Designing a minibinder against ribosome-binding factor A

A phenylalanine on a beta strand stood out at this site on ribosome-binding factor A, from a candidate division WOR-3 bacterium. The site also took in neighboring strand residues, helical patches and an acidic tail.

The target sequence: MQHRDKRVADAIKDSVAKIVVSELSDPKIGFVTVTRCHISRDLKNATVYFSILGDETTQKQTFEHLQGARGYIRRRLGQMVVFRVLPELRFALDDMLAHEMHINEIISDLHRNEPGELD

The starting binder, a helical protein of 72 residues: SKIEFLERLFAGASPGEALDIIYIVYLHLKTAVEDSRRGRRALRRAAREVERALRRGDRRRAFQALMEVMAQ

The predicted pose of the binder on its target:
């Protein structure tokens, strides 16, 4: 139950991140990072959180661009991952600069998020 | 360019914001290098340098290590 929800949310997070980085590389899009994903318990609704680095104008323009691409992103997600039901996607901002992370938190998360070695 | 943008953003950042920028850039790069063995190795080396730099309070070196990966 909880493990399935986490696995689904992680798959969405990783896939949307890749779509944004690899397929939406547009000069109009600022520096965008997917930071987390929440999936509803019925697995039908996912909220993907984005950090956008830039001033308020850049953040607004970039977020609007992501919203306009939501249908494309959802279609690509469905091609990359097999779901029982492809969830609806909702986008939200994650203001990471307001978090003011501590050094120990960053180091811990670097270890948790190590790049893969498989090849 | 994104490197020039990030360099300006980092230069104007508070000490706390600088740490957040470093982490956000790391997460972005992890995704960007996912399909490249050379890229993944470079980012792993950079992550070790980021840790060393942050432990000695050298935020600029940590940021530079990530920019070196991005430039590849």
């Amino acid at each position: 139950m909880q493990h399935r929800d986490k696995r689904v949310a992680d798959a969405i997070k990783d896939s949307v991140a890749k779509i944004v980085v690899s397929e939406l590389s547009d000069p109009k899009i600022g520096f965008v990072t997917v930071t987390r994903c929440h999936i509803s318990r019925d697995l039908k609704n996912a909220t993907v959180y984005f950090s956008i680095l830039g001033d308020e104008t850049t953040q607004k323009q970039t977020f609007e661009h992501l919203q306009g691409a939501r249908g494309y992103i959802r279609r690509r997600l469905g091609q990359m991952v097999v779901f029982r039901v492809l969830p609806e996607l909702r986008f939200a901002l994650d203001d990471m600069l307001a978090h003011e992370m501590h050094i120990n938190e960053i180091i811990s998360d670097l270890h948790r998020n190590e790049p893969g070695e498989l090849d | 360019s994104k490197i020039e943008f990030l360099e300006r953003l980092f230069a104007g950042a508070s000490p706390g914001e600088a740490l957040d920028i470093i982490y956000i850039v790391y997460l972005h790069l992890k995704t960007a290098v996912e399909d490249s063995r050379r890229g993944r190795r470079a980012l792993r080396r950079a992550a070790r340098e980021v840790e060393r730099a942050l432990r000695r309070g050298d935020r600029r070196r940590a940021f530079q290590a990530l920019m070196e990966v991005m430039a590849q």

Every structure and every effect on binding here was a computational call, not a measurement. Each step was compared with the parent, the best design up to that point.

The first step made Leu54→Gln in the binder's third helix, and the modelled interface deteriorated sharply. Leucine had rested against target Ile106, whereas glutamine met Ile103 in a shifted pose. Binder Leu19 also lost Ile106. A polar amide probably suited this greasy patch poorly.

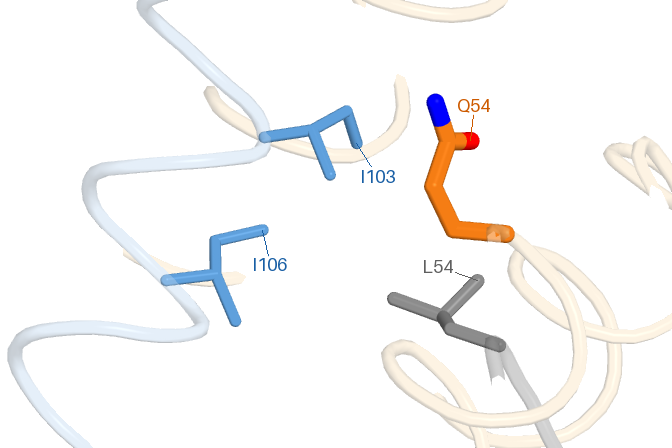
Leu54→Gln, with the old side chain in gray, the new one in orange, and target Ile103 and Ile106 in blue. The close-ups each come from a single predicted structure, whose polar contacts are dashed; only those that persist from model to model count as bonds in the text.

Leu6→Phe in the first helix, paired with Arg40→Ser in the third, gave a design predicted to bind far more weakly. Phenylalanine kept the contact with target Phe31 and added Leu53. Serine, however, had no stable partner, where arginine had touched target Pro115, hydrogen-bonded to the Gly116 backbone and formed a salt bridge with Asp119. Releasing the tail was a plausible cost, though neither substitution was tested alone.

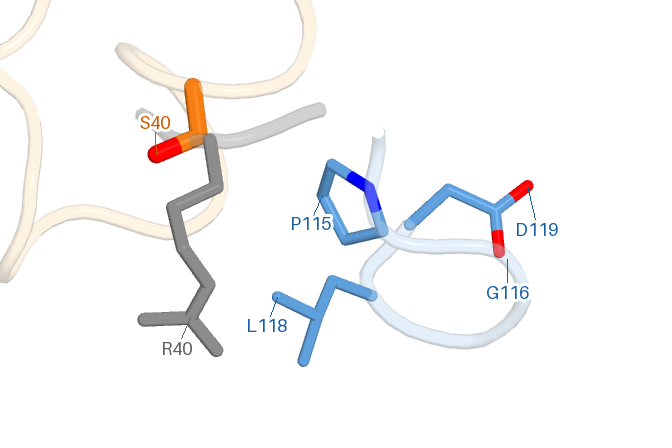
Arg40→Ser beside target Pro115, Gly116, Leu118 and Asp119.

With His28→Tyr in the second helix, the modelled interface deteriorated. Tyrosine stayed against target Phe31 and reached Val21, but gave up histidine's hydrogen bond to the backbone of target Val32. Extra ring surface apparently could not replace a well-placed ring nitrogen.

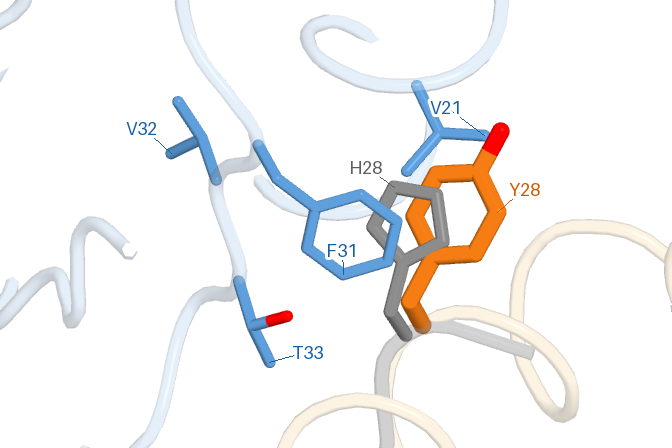
His28→Tyr with target Val21, Phe31, Val32 and Thr33.

The next step combined Leu6→Ala with Tyr26→Phe, and the binder was predicted to bind much more weakly. Alanine only grazed target Phe31. In the second helix, Tyr26 had lain against target Leu110 and hydrogen-bonded to the Asn113 backbone; phenylalanine, lacking the hydroxyl, settled among Ile103, Ile106, Ile107 and Leu110 as the pose moved. Either loss could have unseated the binder.

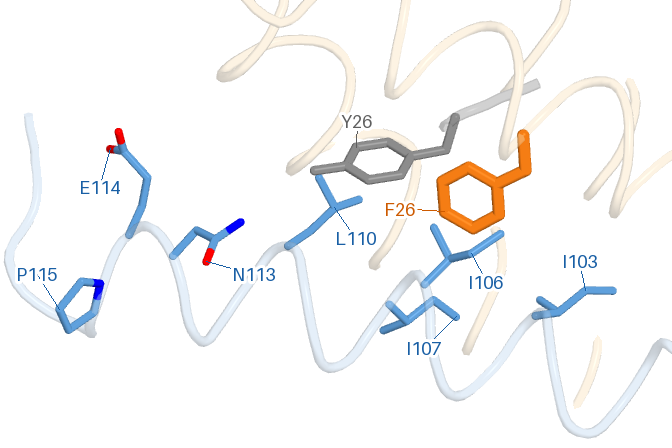
Tyr26→Phe with target Ile103, Ile106, Ile107, Leu110 and Asn113.

When Glu51→Asp and Leu54→Tyr were made together in the third helix, the modelled interface deteriorated. Aspartate still touched target Ile107 but lost the hydrogen bond to His111, perhaps for lack of reach. Position 54 traded target Ile106 for Ile103, and the binder shifted. The two effects could not be separated.

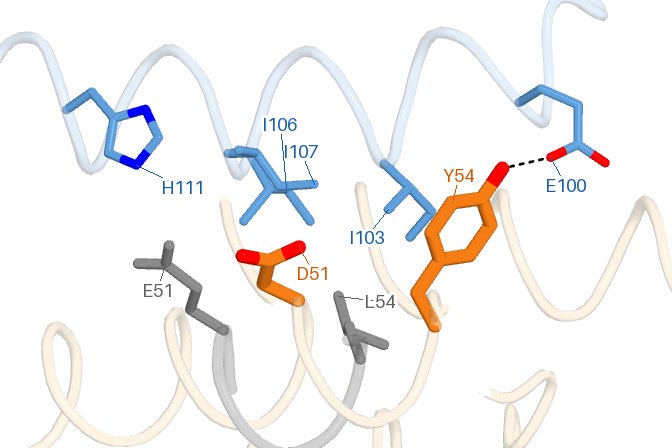
Glu51→Asp and Leu54→Tyr near target Ile103, Ile106, Ile107 and His111.

Asp20→Glu in the second helix left predicted binding about the same, and the parent was retained. Aspartate had hydrogen-bonded to the backbone at target Glu100 and Met101. Glutamate kept the Met101 bond and the contacts with Met96 and Leu97, which may explain why the longer acid was tolerated.

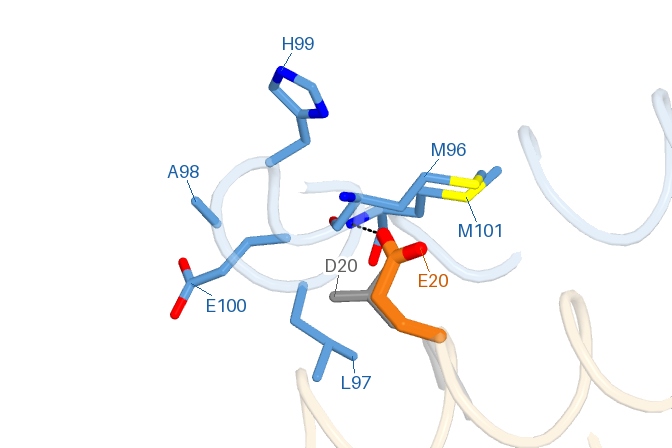
Asp20→Glu alongside target Met96, Leu97, Glu100 and Met101.

The variant carrying Asp35→Tyr, in a binder loop, was predicted to bind more weakly. Aspartate had formed a salt bridge with target Lys18, while the neutral tyrosine merely leaned on it. That suggested the opposite charge mattered more than contact alone.

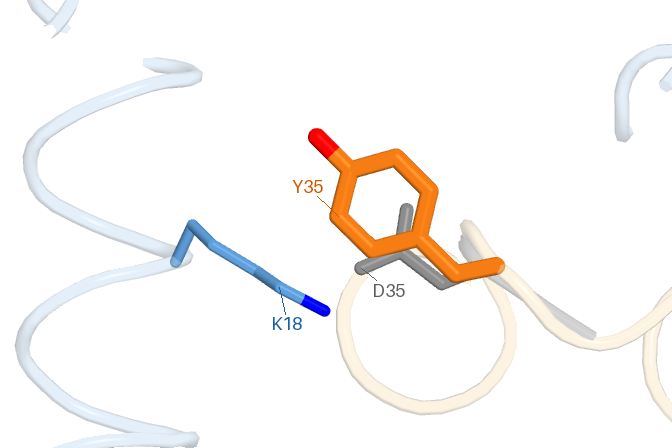
Asp35→Tyr next to target Lys18.

Leu27→Lys and Lys30→Pro came next, both in the second helix, and the modelled interface deteriorated severely. Both original residues had touched target Asn113, and Leu27 also met Thr33. The variant could not be placed reliably, so its contacts were unknown. Proline tends to break helices, and the new charge at position 27 may have added to the trouble.

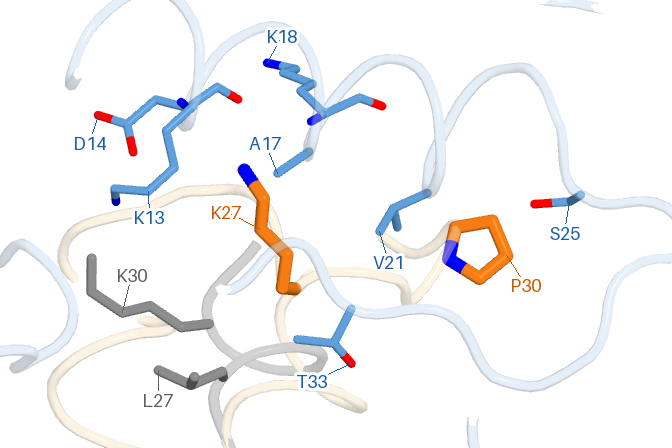
Lys30→Pro and Leu27→Lys overlaid on the parent's pose, near target Ala17, Lys18, Val21 and Thr33.

With Phe5→Leu in the first helix, the binder was predicted to bind more tightly, and it became the parent. Phenylalanine had covered target Leu53 and Gly54; leucine touched only Gly54, while binder Lys2 gained a contact with target Phe31. The smaller side chain may have let the helix settle, but the contacts did not clearly explain the gain.

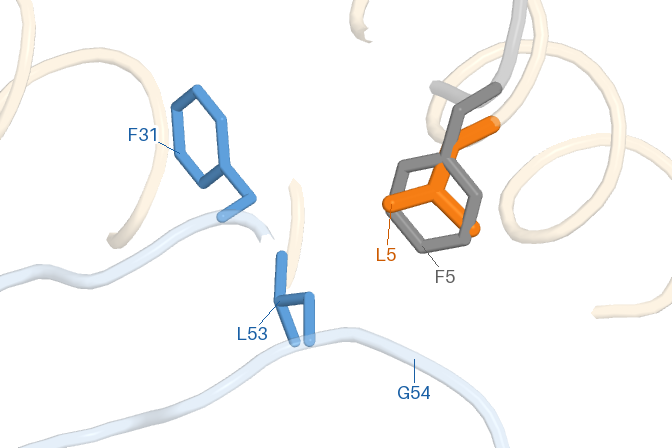
Phe5→Leu with target Phe31, Leu53 and Gly54.

Arg55→Tyr in the third helix left the modelled interface about as good as before, and was not kept. Both side chains lay against target Ile107, suggesting that a ring could serve as well as arginine's hydrocarbon stem.

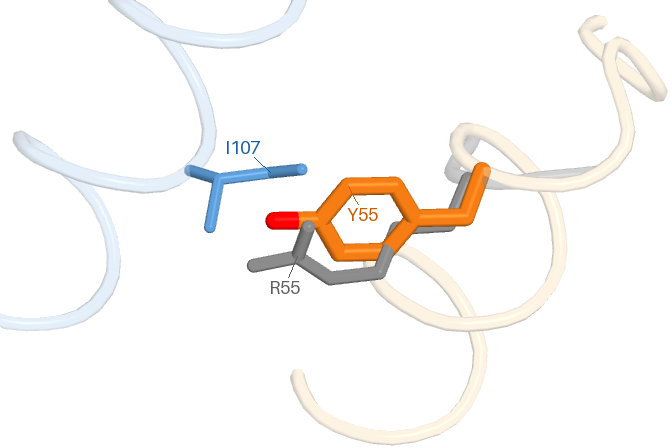
Arg55→Tyr beside target Ile107.

After Leu27→Ala, the design was predicted to bind far more weakly. Leucine had only brushed target Thr33 and Asn113 in this parent, and alanine still brushed Thr33, so direct contact explained little. However, binder Tyr23 and Tyr26 lost their hydrogen bonds to target Asp109 and Asn113, respectively. Leucine's bulk may have supported that arrangement.

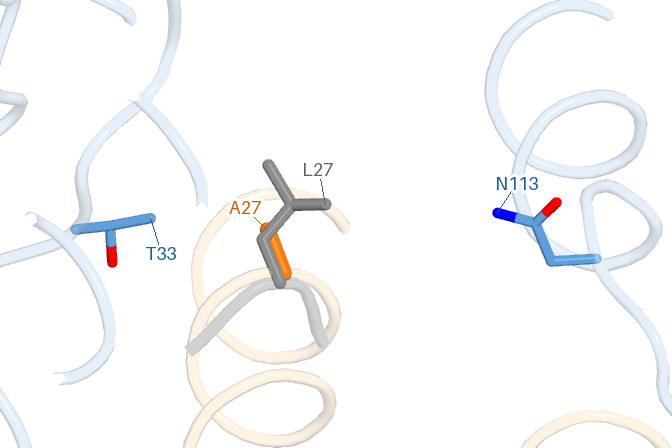
Leu27→Ala with target Thr33 and Asn113.

Leu54→Tyr was then tried alone, and the modelled interface deteriorated greatly. Tyrosine left target Ile106 for Ile103 and hydrogen-bonded to Glu100. Meanwhile binder Leu19 lost Ile106, and binder Asp20 exchanged its bond to the Glu100 backbone for one to target His99. The large ring seemed to gain its hydrogen bond at its neighbors' expense.

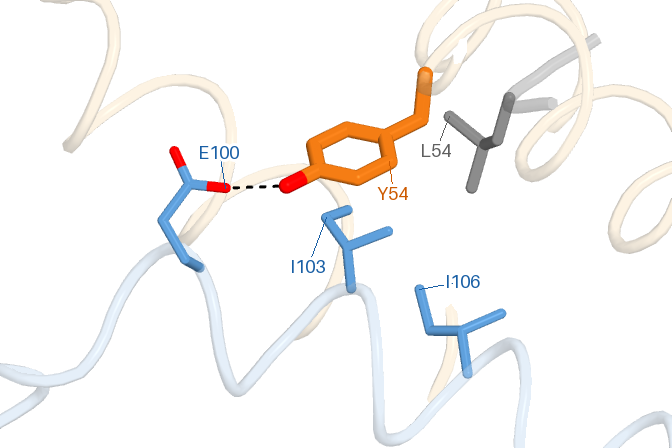
Leu54→Tyr near target Glu100, Ile103 and Ile106.

Leu9→Val in the first helix came with Val25→Ile in the second, and the modelled interface improved, so both were carried forward. Position 9 stayed on target Leu53 and position 25 on Phe31. Elsewhere, binder Lys2 gained a hydrogen bond to the backbone of target Ile29, binder Ile21 reached target Leu53, and binder Arg44 met target Glu114. Redistributing hydrophobic bulk perhaps refined the fit against the strands, though neither substitution could be credited alone.

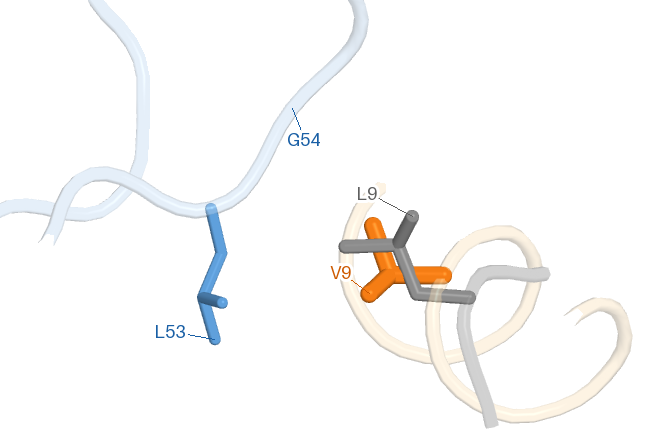
Leu9→Val beside target Leu53 and Gly54.

On this new parent, Leu54→Met produced a binder predicted to bind more weakly. Leucine had made only glancing contact with target Ile103 and Ile106, while methionine sat against Ile103. As in the earlier replacements here, binder Leu19 lost Ile106 and binder Asp20 lost its bond to target Glu100. Since methionine is also hydrophobic, leucine's compact, branched shape probably mattered.

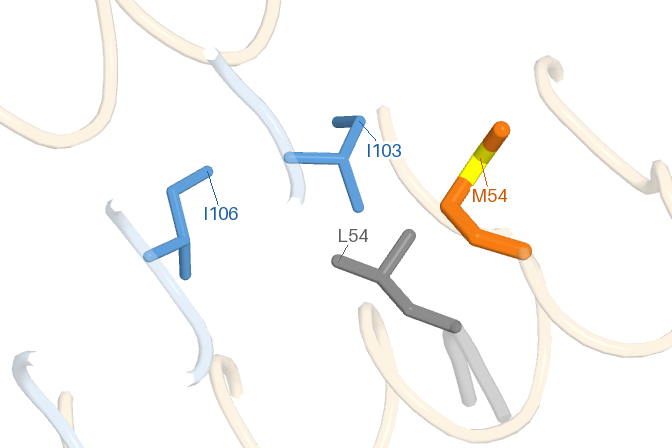
Leu54→Met with target Ile103 and Ile106.

His28→Ile made the modelled interface deteriorate steeply. Isoleucine touched target Phe31, Val32 and Thr33, but its side chain could not hydrogen-bond to the Val32 backbone. Binder Val9 and Ile25 also lost their strand contacts. Like the tyrosine variant, this pointed to histidine's bond as an anchor.

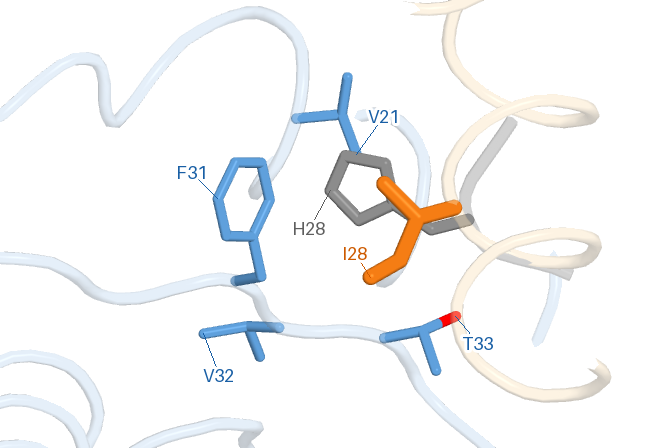
His28→Ile with target Val21, Phe31, Val32 and Thr33.

With Tyr23→Ala in the second helix and Arg44→Leu in the third, the design was predicted to bind more weakly. Tyrosine had contacted target Met101 and Ile106 and hydrogen-bonded to Asp109; arginine had formed a salt bridge with target Glu114 and a hydrogen bond to the Pro115 backbone. In the altered pose, alanine met only target His102 and leucine only Asn113. Either set of lost polar contacts could have been responsible.

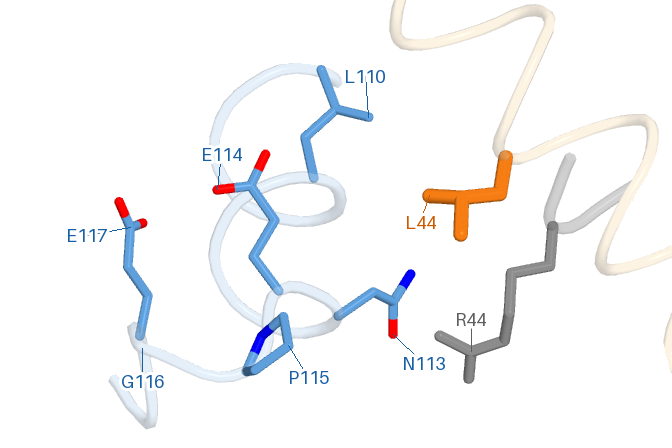
Arg44→Leu near target Asn113, Glu114, Pro115 and Glu117.

Another step joined Leu27→Asp with Arg40→Ala, and the modelled interface deteriorated badly. Aspartate found hydrogen bonds to target Thr33 and His102, but alanine lost arginine's hold on target Pro115 and Gly116. The binder moved, and its first helix lost contacts with target Ile29 and Leu53. The new bonds apparently did not compensate, though each substitution's share was unclear.

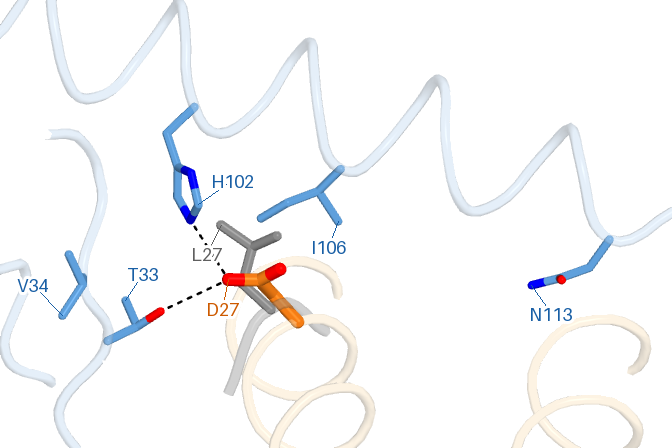
Leu27→Asp with target Thr33, His102, Ile106 and Asn113.

Tyr26→Asn together with His28→Phe gave a variant predicted to bind far more weakly. No dependable pose emerged. The parent's residues had hydrogen-bonded to the target backbone at Asn113 and Val32, respectively. Asparagine may have been too short for the first bond, and a phenylalanine ring could not supply the second.

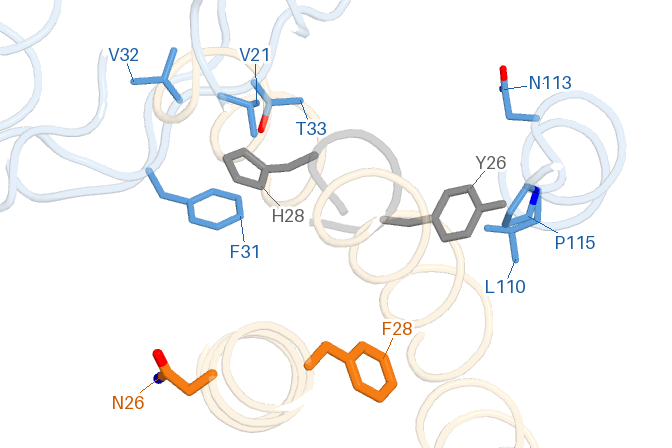
Tyr26→Asn and His28→Phe overlaid on the parent's pose, with target Phe31, Val32, Leu110 and Asn113.

The best design overall carried Phe5→Leu, Leu9→Val and Val25→Ile, and was predicted to bind far more tightly than the starting binder.

Its sequence: SKIELLERVFAGASPGEALDIIYIIYLHLKTAVEDSRRGRRALRRAAREVERALRRGDRRRAFQALMEVMAQ

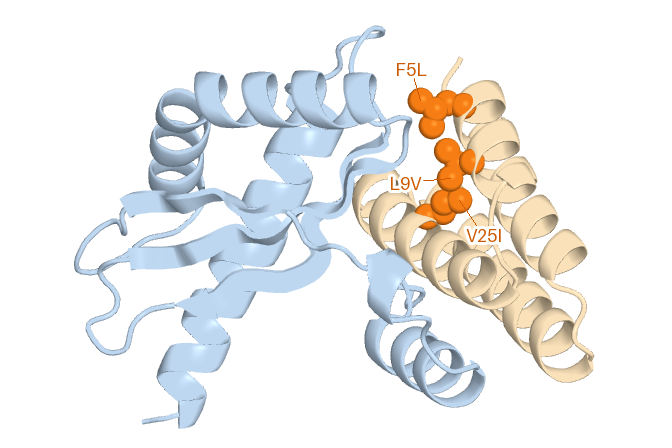
The final complex, with the target in pale blue, the binder in pale orange and the substituted side chains as orange spheres.

The predictions favored a binder whose second helix carried the interface, with His28 bonded to the backbone of target Val32 and a leucine at position 27. Tyr23 and Tyr26, bonded to target Asp109 and Asn113, also appeared important, as did Arg40 and Arg44 along the target's acidic tail, although these four were changed only in paired substitutions. Around target Phe31 and Leu53, the preference was for aliphatic side chains at binder positions 5, 9 and 25.

The models also favored an acid at binder position 35, facing target Lys18, and leucine at position 54, near target Ile103 and Ile106. Position 20 accepted either acid, and position 55 either arginine or tyrosine. The changes to avoid were those that removed hydrogen bonding from position 28, shrank or charged position 27, or put a longer or more polar side chain at position 54, even when they brought new contacts of their own.